Client: Which surface of the target, a STAS/SEC14 domain-containing protein from an Acidobacteriota bacterium, does my nanobody cover?

Target: MPCDVMVNKGCLLVVKIAGKLAKSELEVSQKVAADVIQREGRARVLILAQTFDGWEEGGNWGELSFMMKYDSQIERIAIVGKEKWEDELLAFTGQGMRTGQVKYFPSARVSPARTWVLE

Starting nanobody: QVQLVESGGGLVQAGGSLRLSCTASGRTSDALAVAWFRQAPGKERDRVSAIYLEEGYTWYHDSVKGRFTISRDNAKNTVYLQMNSLKPEDTAVYYCAALVRFFGFRAPYRNYWGQGTQVTVSS

The two are predicted to dock like this:
């Protein structure tokens, strides 16, 4: 996913996940994020998950090298999505395991999520 | 389905050492990573160290590099944090947390937390 907004000392990455998320799709998004972090030093991430419907089976979901390498450089993650996926998406994005903050917003609250993630 | 229990905290003089243990019970074979966090009164919880179990990678916050060592004993389902050269600013409640692969139709991971163990470093 390309970087949607640039701010002074960081870059906002906007990532849309729809339907069933495949590991290969995650890996593409992680490569983009890695390039931004290497260039800008830090990142802020807005995940748009309003039509997200879970994870595809298969793939090596146990592979964590991106998180291991870049966790401390991702300062905030905002997630916009349905209530039914809140706990799962918070766990998936590392709330409680990462140093940065992760916050979940209801599907209609994109503007508050964008404001919070850029603060 | 996974329970984590911390132990090994206590009172120690500056310059001293402690070893914290995080022992897991339940369905522990699916653990992917374990991290130690600490929280001092009035402060945010900070990640101190992490170990990624399959990859063998370890990570340390800059404030503890060279003083703290994270390790594991798979036979005992235990992750340790060896804390040497302790300073008063290391005083905090220390929590372990685990990221566990969750083989269900909803999500690939689940997080679990221990109850915390107090570490107090006196001058």

Consultant: It covers helical residues of the target, including Leu64, Met68, Asp71, Glu88 and Phe92, and loops bearing Trp55, Trp61 and Met97. Numbering is sequential along each chain. Every structure and binding outcome here is computed, not measured.

Client: What would you expect from glutamate in place of Arg101 and isoleucine in place of Pro108?

Consultant: Expect far weaker binding. In the starting design, our baseline, these CDR3 residues meet the target's Gly62 and its aromatic cluster of Trp55, Trp61 and Phe92, respectively. The mutant cannot be placed reliably, so its contacts are unknown.

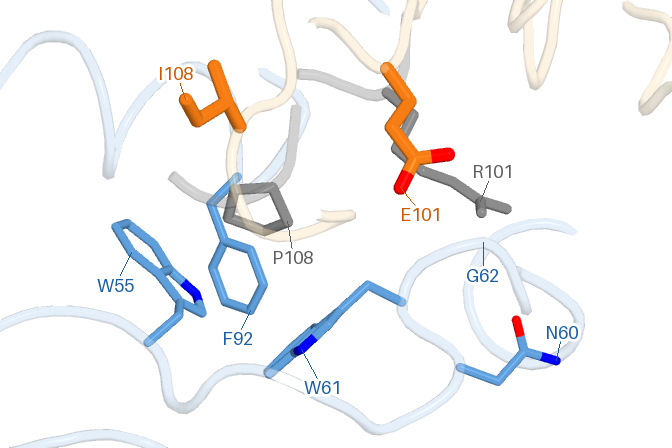
Isoleucine 108 and glutamate 101 overlaid on the earlier pose near target Trp55, Trp61, Gly62 and Phe92, with old side chains gray, new ones orange and the target blue. Here and below, any dashes link polar atoms that lie close in one sampled model; the description keeps to bonds found in a majority of the models.

Client: Give me a call on lysine in place of Tyr52 and tyrosine in place of Pro108.

Consultant: Cut; predicted binding falls sharply. Tyr52, in CDR2, lies against the target's Leu64 and Met68, an oily spot that may suit lysine poorly. Pro108 changes too, however, and no dependable pose emerges.

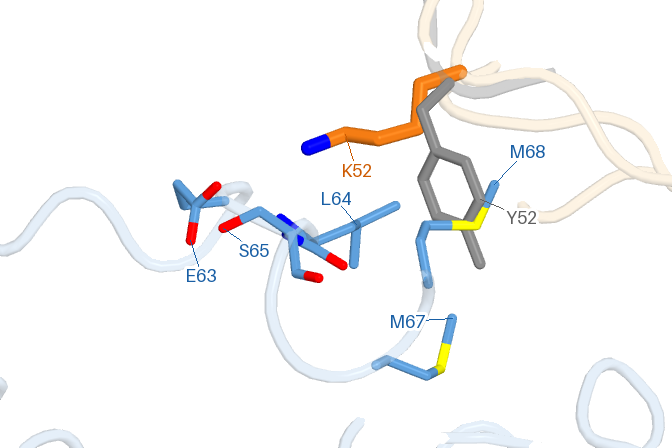
Lysine in place of Tyr52, near target Leu64 and Met68.

Client: Up, down or flat after aspartate in place of Glu55 and valine in place of Ala107?

Consultant: Far down, by prediction. The binder's Glu55 hydrogen-bonds to the target's Leu64 backbone, and Ala107 sits against the target's Trp55 and Glu88. Aspartate may fall short, or valine may crowd, but the pose is too uncertain to tell.

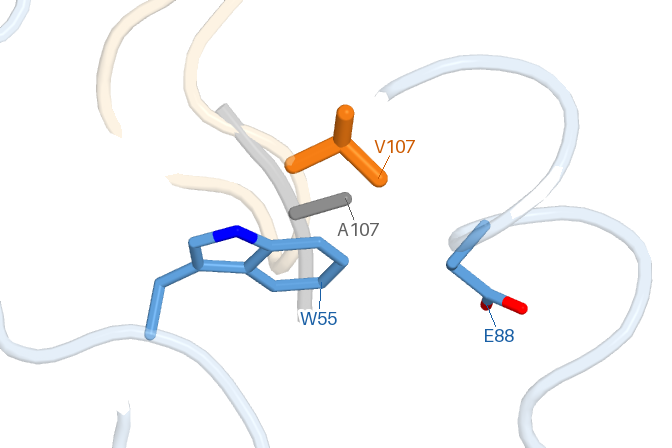
Valine in place of Ala107, near target Trp55 and Glu88.

Client: What about tryptophan in place of Ala50 and isoleucine in place of Leu99?

Consultant: Expect much stronger binding, so this mutant becomes the baseline. Ala50, in CDR2, makes no consistent contact, whereas tryptophan reaches the target's Met68 and Asp71. Ile99, in CDR3, keeps the target's Met97 and adds Leu64. The binder's Arg47 and Tyr52 gain hydrogen bonds, though Ala35 and Phe37 lose contacts. The large ring plausibly fills empty space, but the credit belongs to the pair.

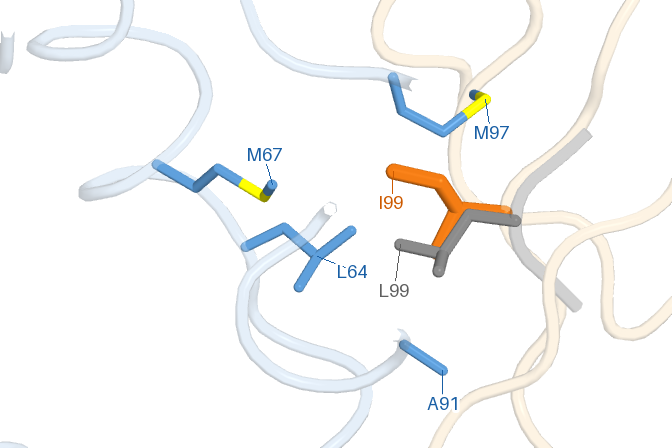
Isoleucine in place of Leu99, near target Leu64 and Met97.

Client: Keep or cut arginine in place of Tyr57 and methionine in place of Ala107?

Consultant: Cut; modelled binding worsens. Tyr57, in CDR2, rests on the target's Met68, while arginine only grazes Ser65. Methionine meets the same target residues as alanine, so its bulk brings no new partner. The binder's Arg101 also loses its baseline contact with the target's Trp61.

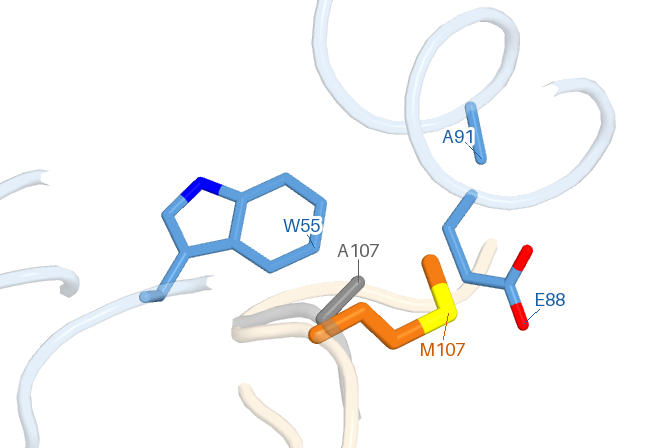
Methionine in place of Ala107, near target Trp55 and Glu88.

Client: Which way does binding go with leucine in place of Tyr109 and alanine in place of Asn111?

Consultant: Down, as computed. Tyr109, in CDR3, touches the target's Trp61, Leu64 and Phe92 and hydrogen-bonds to the Trp61 backbone. Leucine retains only Phe92, probably lacking the reach and polar tip. Alanine largely gives up Asn111's contact with the target's Met97, and Arg101 again loses Trp61.

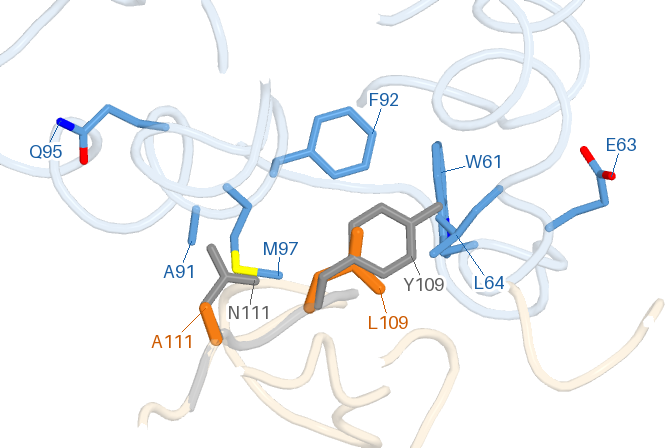
Leucine 109 and alanine 111, near target Trp61, Leu64, Phe92 and Met97.

Client: What would you expect from alanine in place of Trp50 and lysine in place of Glu54?

Consultant: Expect far weaker binding. Alanine still touches the target's Met68 but not Asp71, and the binder's Arg47 loses its hydrogen bond to the target's Thr99. Glu54 only skims the target's Gly62, and lysine finds no lasting partner. That points to the missing tryptophan, although the charge reversal could contribute.

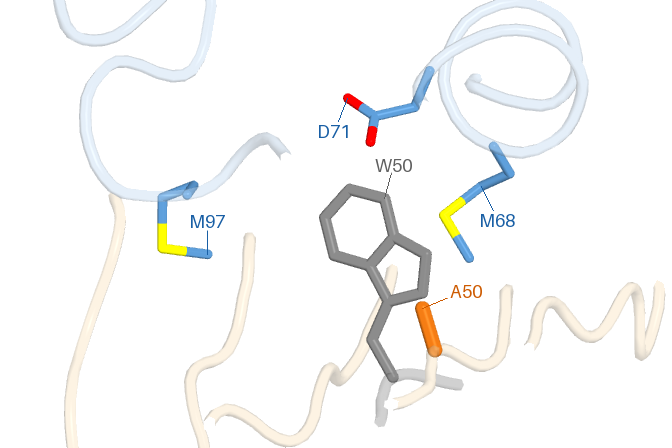
Alanine in place of Trp50, near target Met68 and Asp71.

Client: Your call on threonine in place of Pro108 and phenylalanine in place of Tyr109?

Consultant: Cut; the predicted loss is large. Threonine leaves the target's aromatic cluster and just brushes Glu88. Phenylalanine meets the target's Trp55 and Phe92, but loses Leu64 and Trp61, including the hydrogen bond. Proline's rigid ring and tyrosine's hydroxyl may together seat this loop, and new contacts from the binder's Tyr52 and Asn111 apparently cannot compensate.

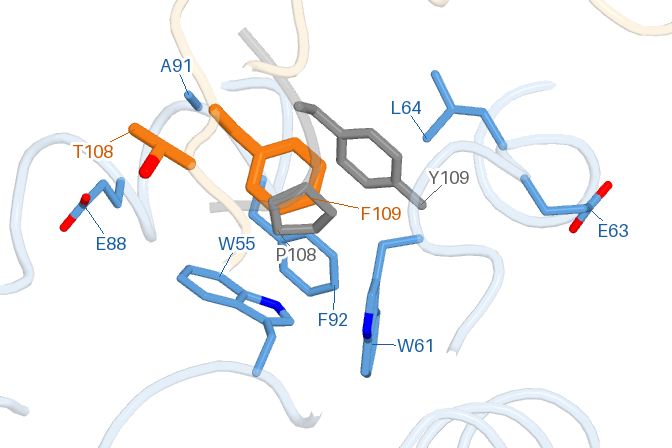
Threonine 108 and phenylalanine 109, near target Trp55, Trp61, Glu88 and Phe92.

Client: Up, down or flat with valine in place of Ala35 and lysine in place of Arg101?

Consultant: Well down, in the prediction. Valine, in CDR1, firms up a marginal contact with the target's Met97. Lysine keeps the charge but leaves the target's Trp61, hardly reaching Gly62. Arginine's flat end may suit that ring better, yet the binder's Phe103 picks up Trp61, so contacts don't fully explain the drop.

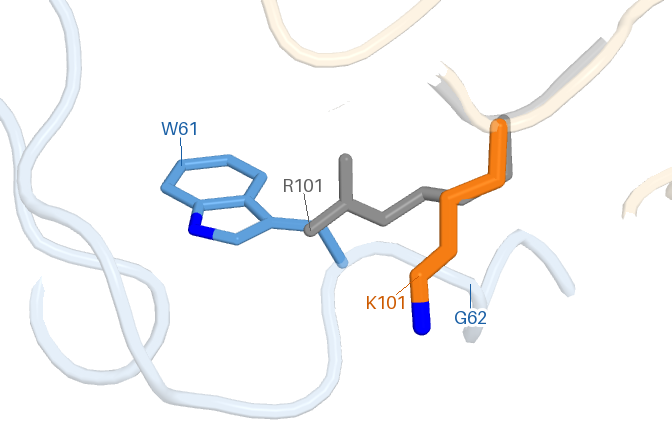
Lysine in place of Arg101, near target Trp61 and Gly62.

Client: What should I expect from glycine in place of Pro108 and isoleucine in place of Tyr109?

Consultant: Much weaker predicted binding. Glycine abandons the target's aromatic cluster, and isoleucine makes only glancing contacts, without the hydrogen bond. The binder's Arg106 also loses its salt bridge to the target's Glu88, suggesting that a more flexible loop unsettles neighbouring residues.

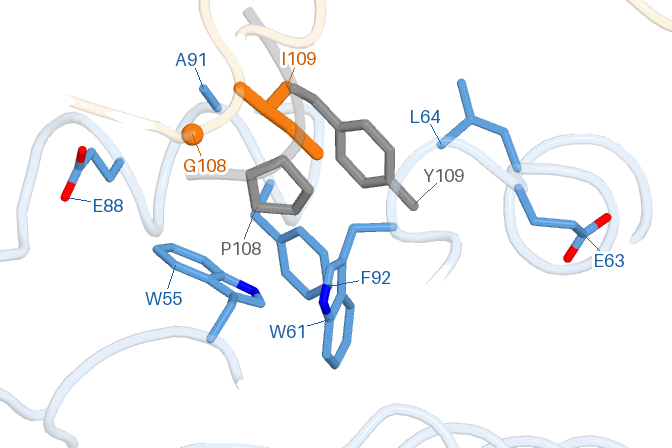
Glycine 108 and isoleucine 109, near target Trp55, Trp61, Glu88 and Phe92.

Client: Keep or cut tyrosine in place of Ile51 and valine in place of Arg101?

Consultant: Cut; computed binding declines. Ile51, in CDR2, scarcely meets the target's Met68, and tyrosine has no stable contact. Valine only grazes the target's Trp61 and Gly62, while the binder's Phe103 gains Trp61. This again hints that arginine suits the position, without isolating it.

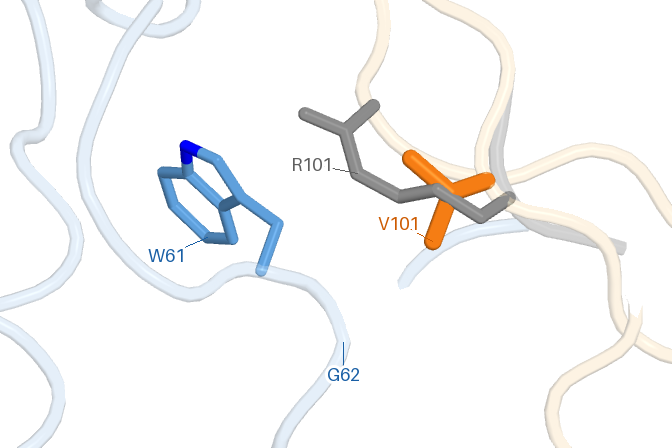
Valine in place of Arg101, near target Trp61 and Gly62.

Client: Which way with methionine in place of Ala33 and leucine in place of Phe102?

Consultant: Up, by prediction, making this the baseline. Ala33, in CDR1, touches the target's Met68, and the longer, flexible methionine reaches Met97 as well. Neither residue at binder position 102 holds a contact, so added hydrophobic packing is the likelier cause, though leucine could act indirectly.

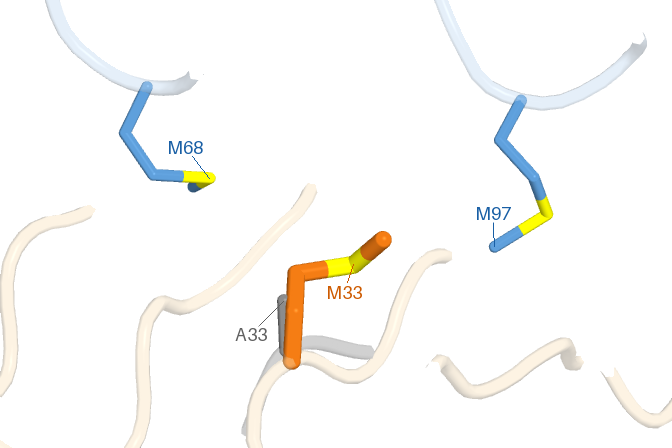
Methionine in place of Ala33, near target Met68 and Met97.

Client: What would you expect from proline in place of Glu54 and serine in place of Tyr57?

Consultant: Expect stronger binding, and both edits join the baseline. Proline brushes the target's Gly62, where glutamate now has no regular contact, and serine mostly surrenders Met68. The binder's Tyr52 gains a hydrogen bond to the Gly62 backbone, Met33 shifts from the target's Met97 to Leu64, and Ile99 loses Leu64. Proline may steady CDR2, but the contacts offer no clear explanation. Tyr57's ring appears dispensable here.

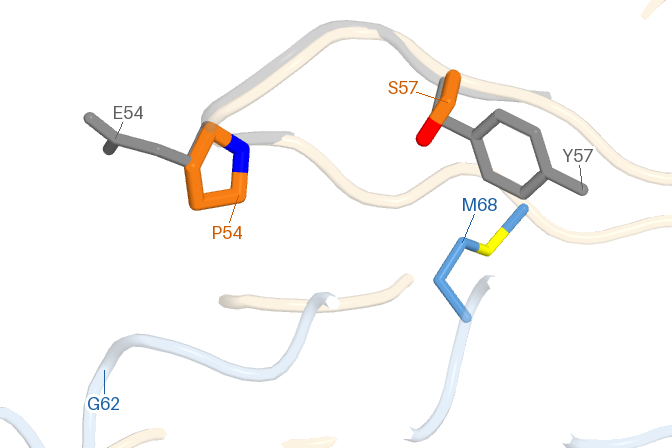
Proline 54 and serine 57, near target Gly62 and Met68.

Client: Your call on phenylalanine in place of Tyr52 and methionine in place of Arg106?

Consultant: Cut; predicted binding drops steeply. Tyr52 hydrogen-bonds to the target's Gly62 and Leu64 backbone, while Arg106 bonds to the Lys84 backbone and pairs with Glu88. The edits remove a hydroxyl and a positive charge, and either loss might explain why no trustworthy pose results.

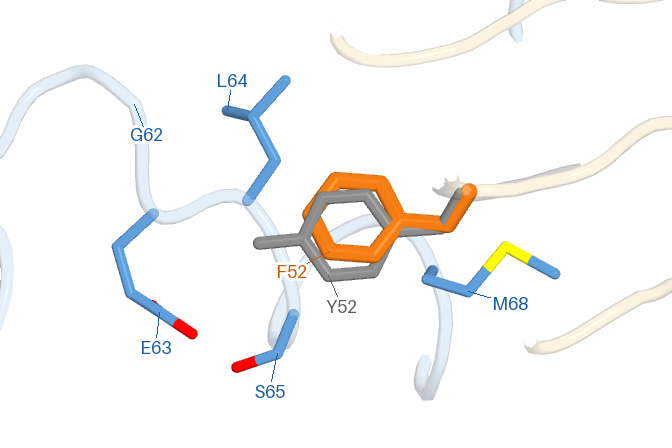
Phenylalanine in place of Tyr52, overlaid on the earlier pose near target Gly62, Leu64 and Met68.

Client: Up, down or flat after phenylalanine in place of Ala107 and tryptophan in place of Asn111?

Consultant: Far down, as modelled. Phenylalanine adds the target's Ala91 and Phe92 to alanine's partners. Tryptophan turns asparagine's faint contacts into packing against the target's Ala91, Gly94 and Met97, with a backbone hydrogen bond. Yet the binder's Met33, Trp50 and Tyr52 each lose a contact along the target's helix, so bulk in CDR3 may pry the other loops away.

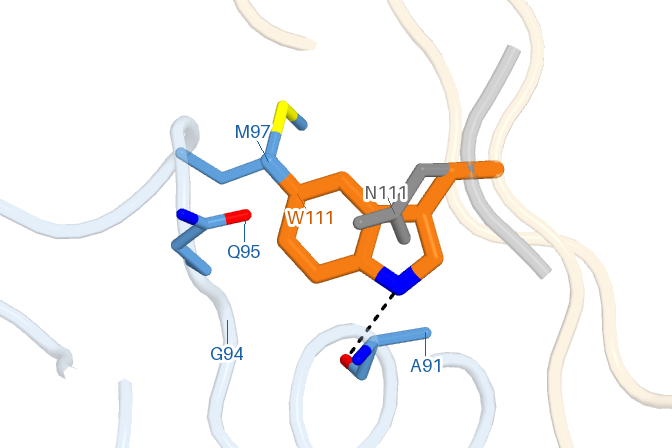
Tryptophan in place of Asn111, near target Ala91, Gly94 and Met97.

Client: Which design is best overall?

Consultant: The baseline carrying Met33, Trp50, Pro54, Ser57, Ile99 and Leu102. It has a confidently modelled interface and far better predicted binding than the start.

Final nanobody: QVQLVESGGGLVQAGGSLRLSCTASGRTSDALMVAWFRQAPGKERDRVSWIYLPEGSTWYHDSVKGRFTISRDNAKNTVYLQMNSLKPEDTAVYYCAAIVRLFGFRAPYRNYWGQGTQVTVSS

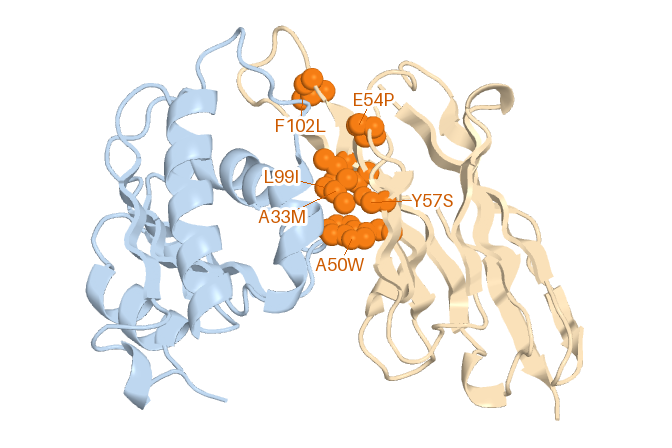
The final complex, with the target pale blue, the binder pale orange and side chains that differ from the start as orange spheres.

Client: What does this target want from a binder?

Consultant: The predictions favor hydrophobic cover over the target's Leu64, Met68 and Met97, supplied by the binder's large Trp50, flexible Met33 and branched Ile99. At the target's aromatic cluster, they favor rigid Pro108, small Ala107 and Tyr109, with Arg101 against Trp61. They also favor tyrosines at binder positions 52 and 109 for bonding to the target's backbone, and arginines at 47 and 106 facing its Asp71 and Glu88, although Arg47 is never varied.

They argue against enlarging Ala107, shrinking Trp50, or replacing Tyr52, Arg101, Pro108 or Tyr109. Because every edit comes paired, these preferences are inferences, and extra contacts seem to help only when the rest of the interface stays seated.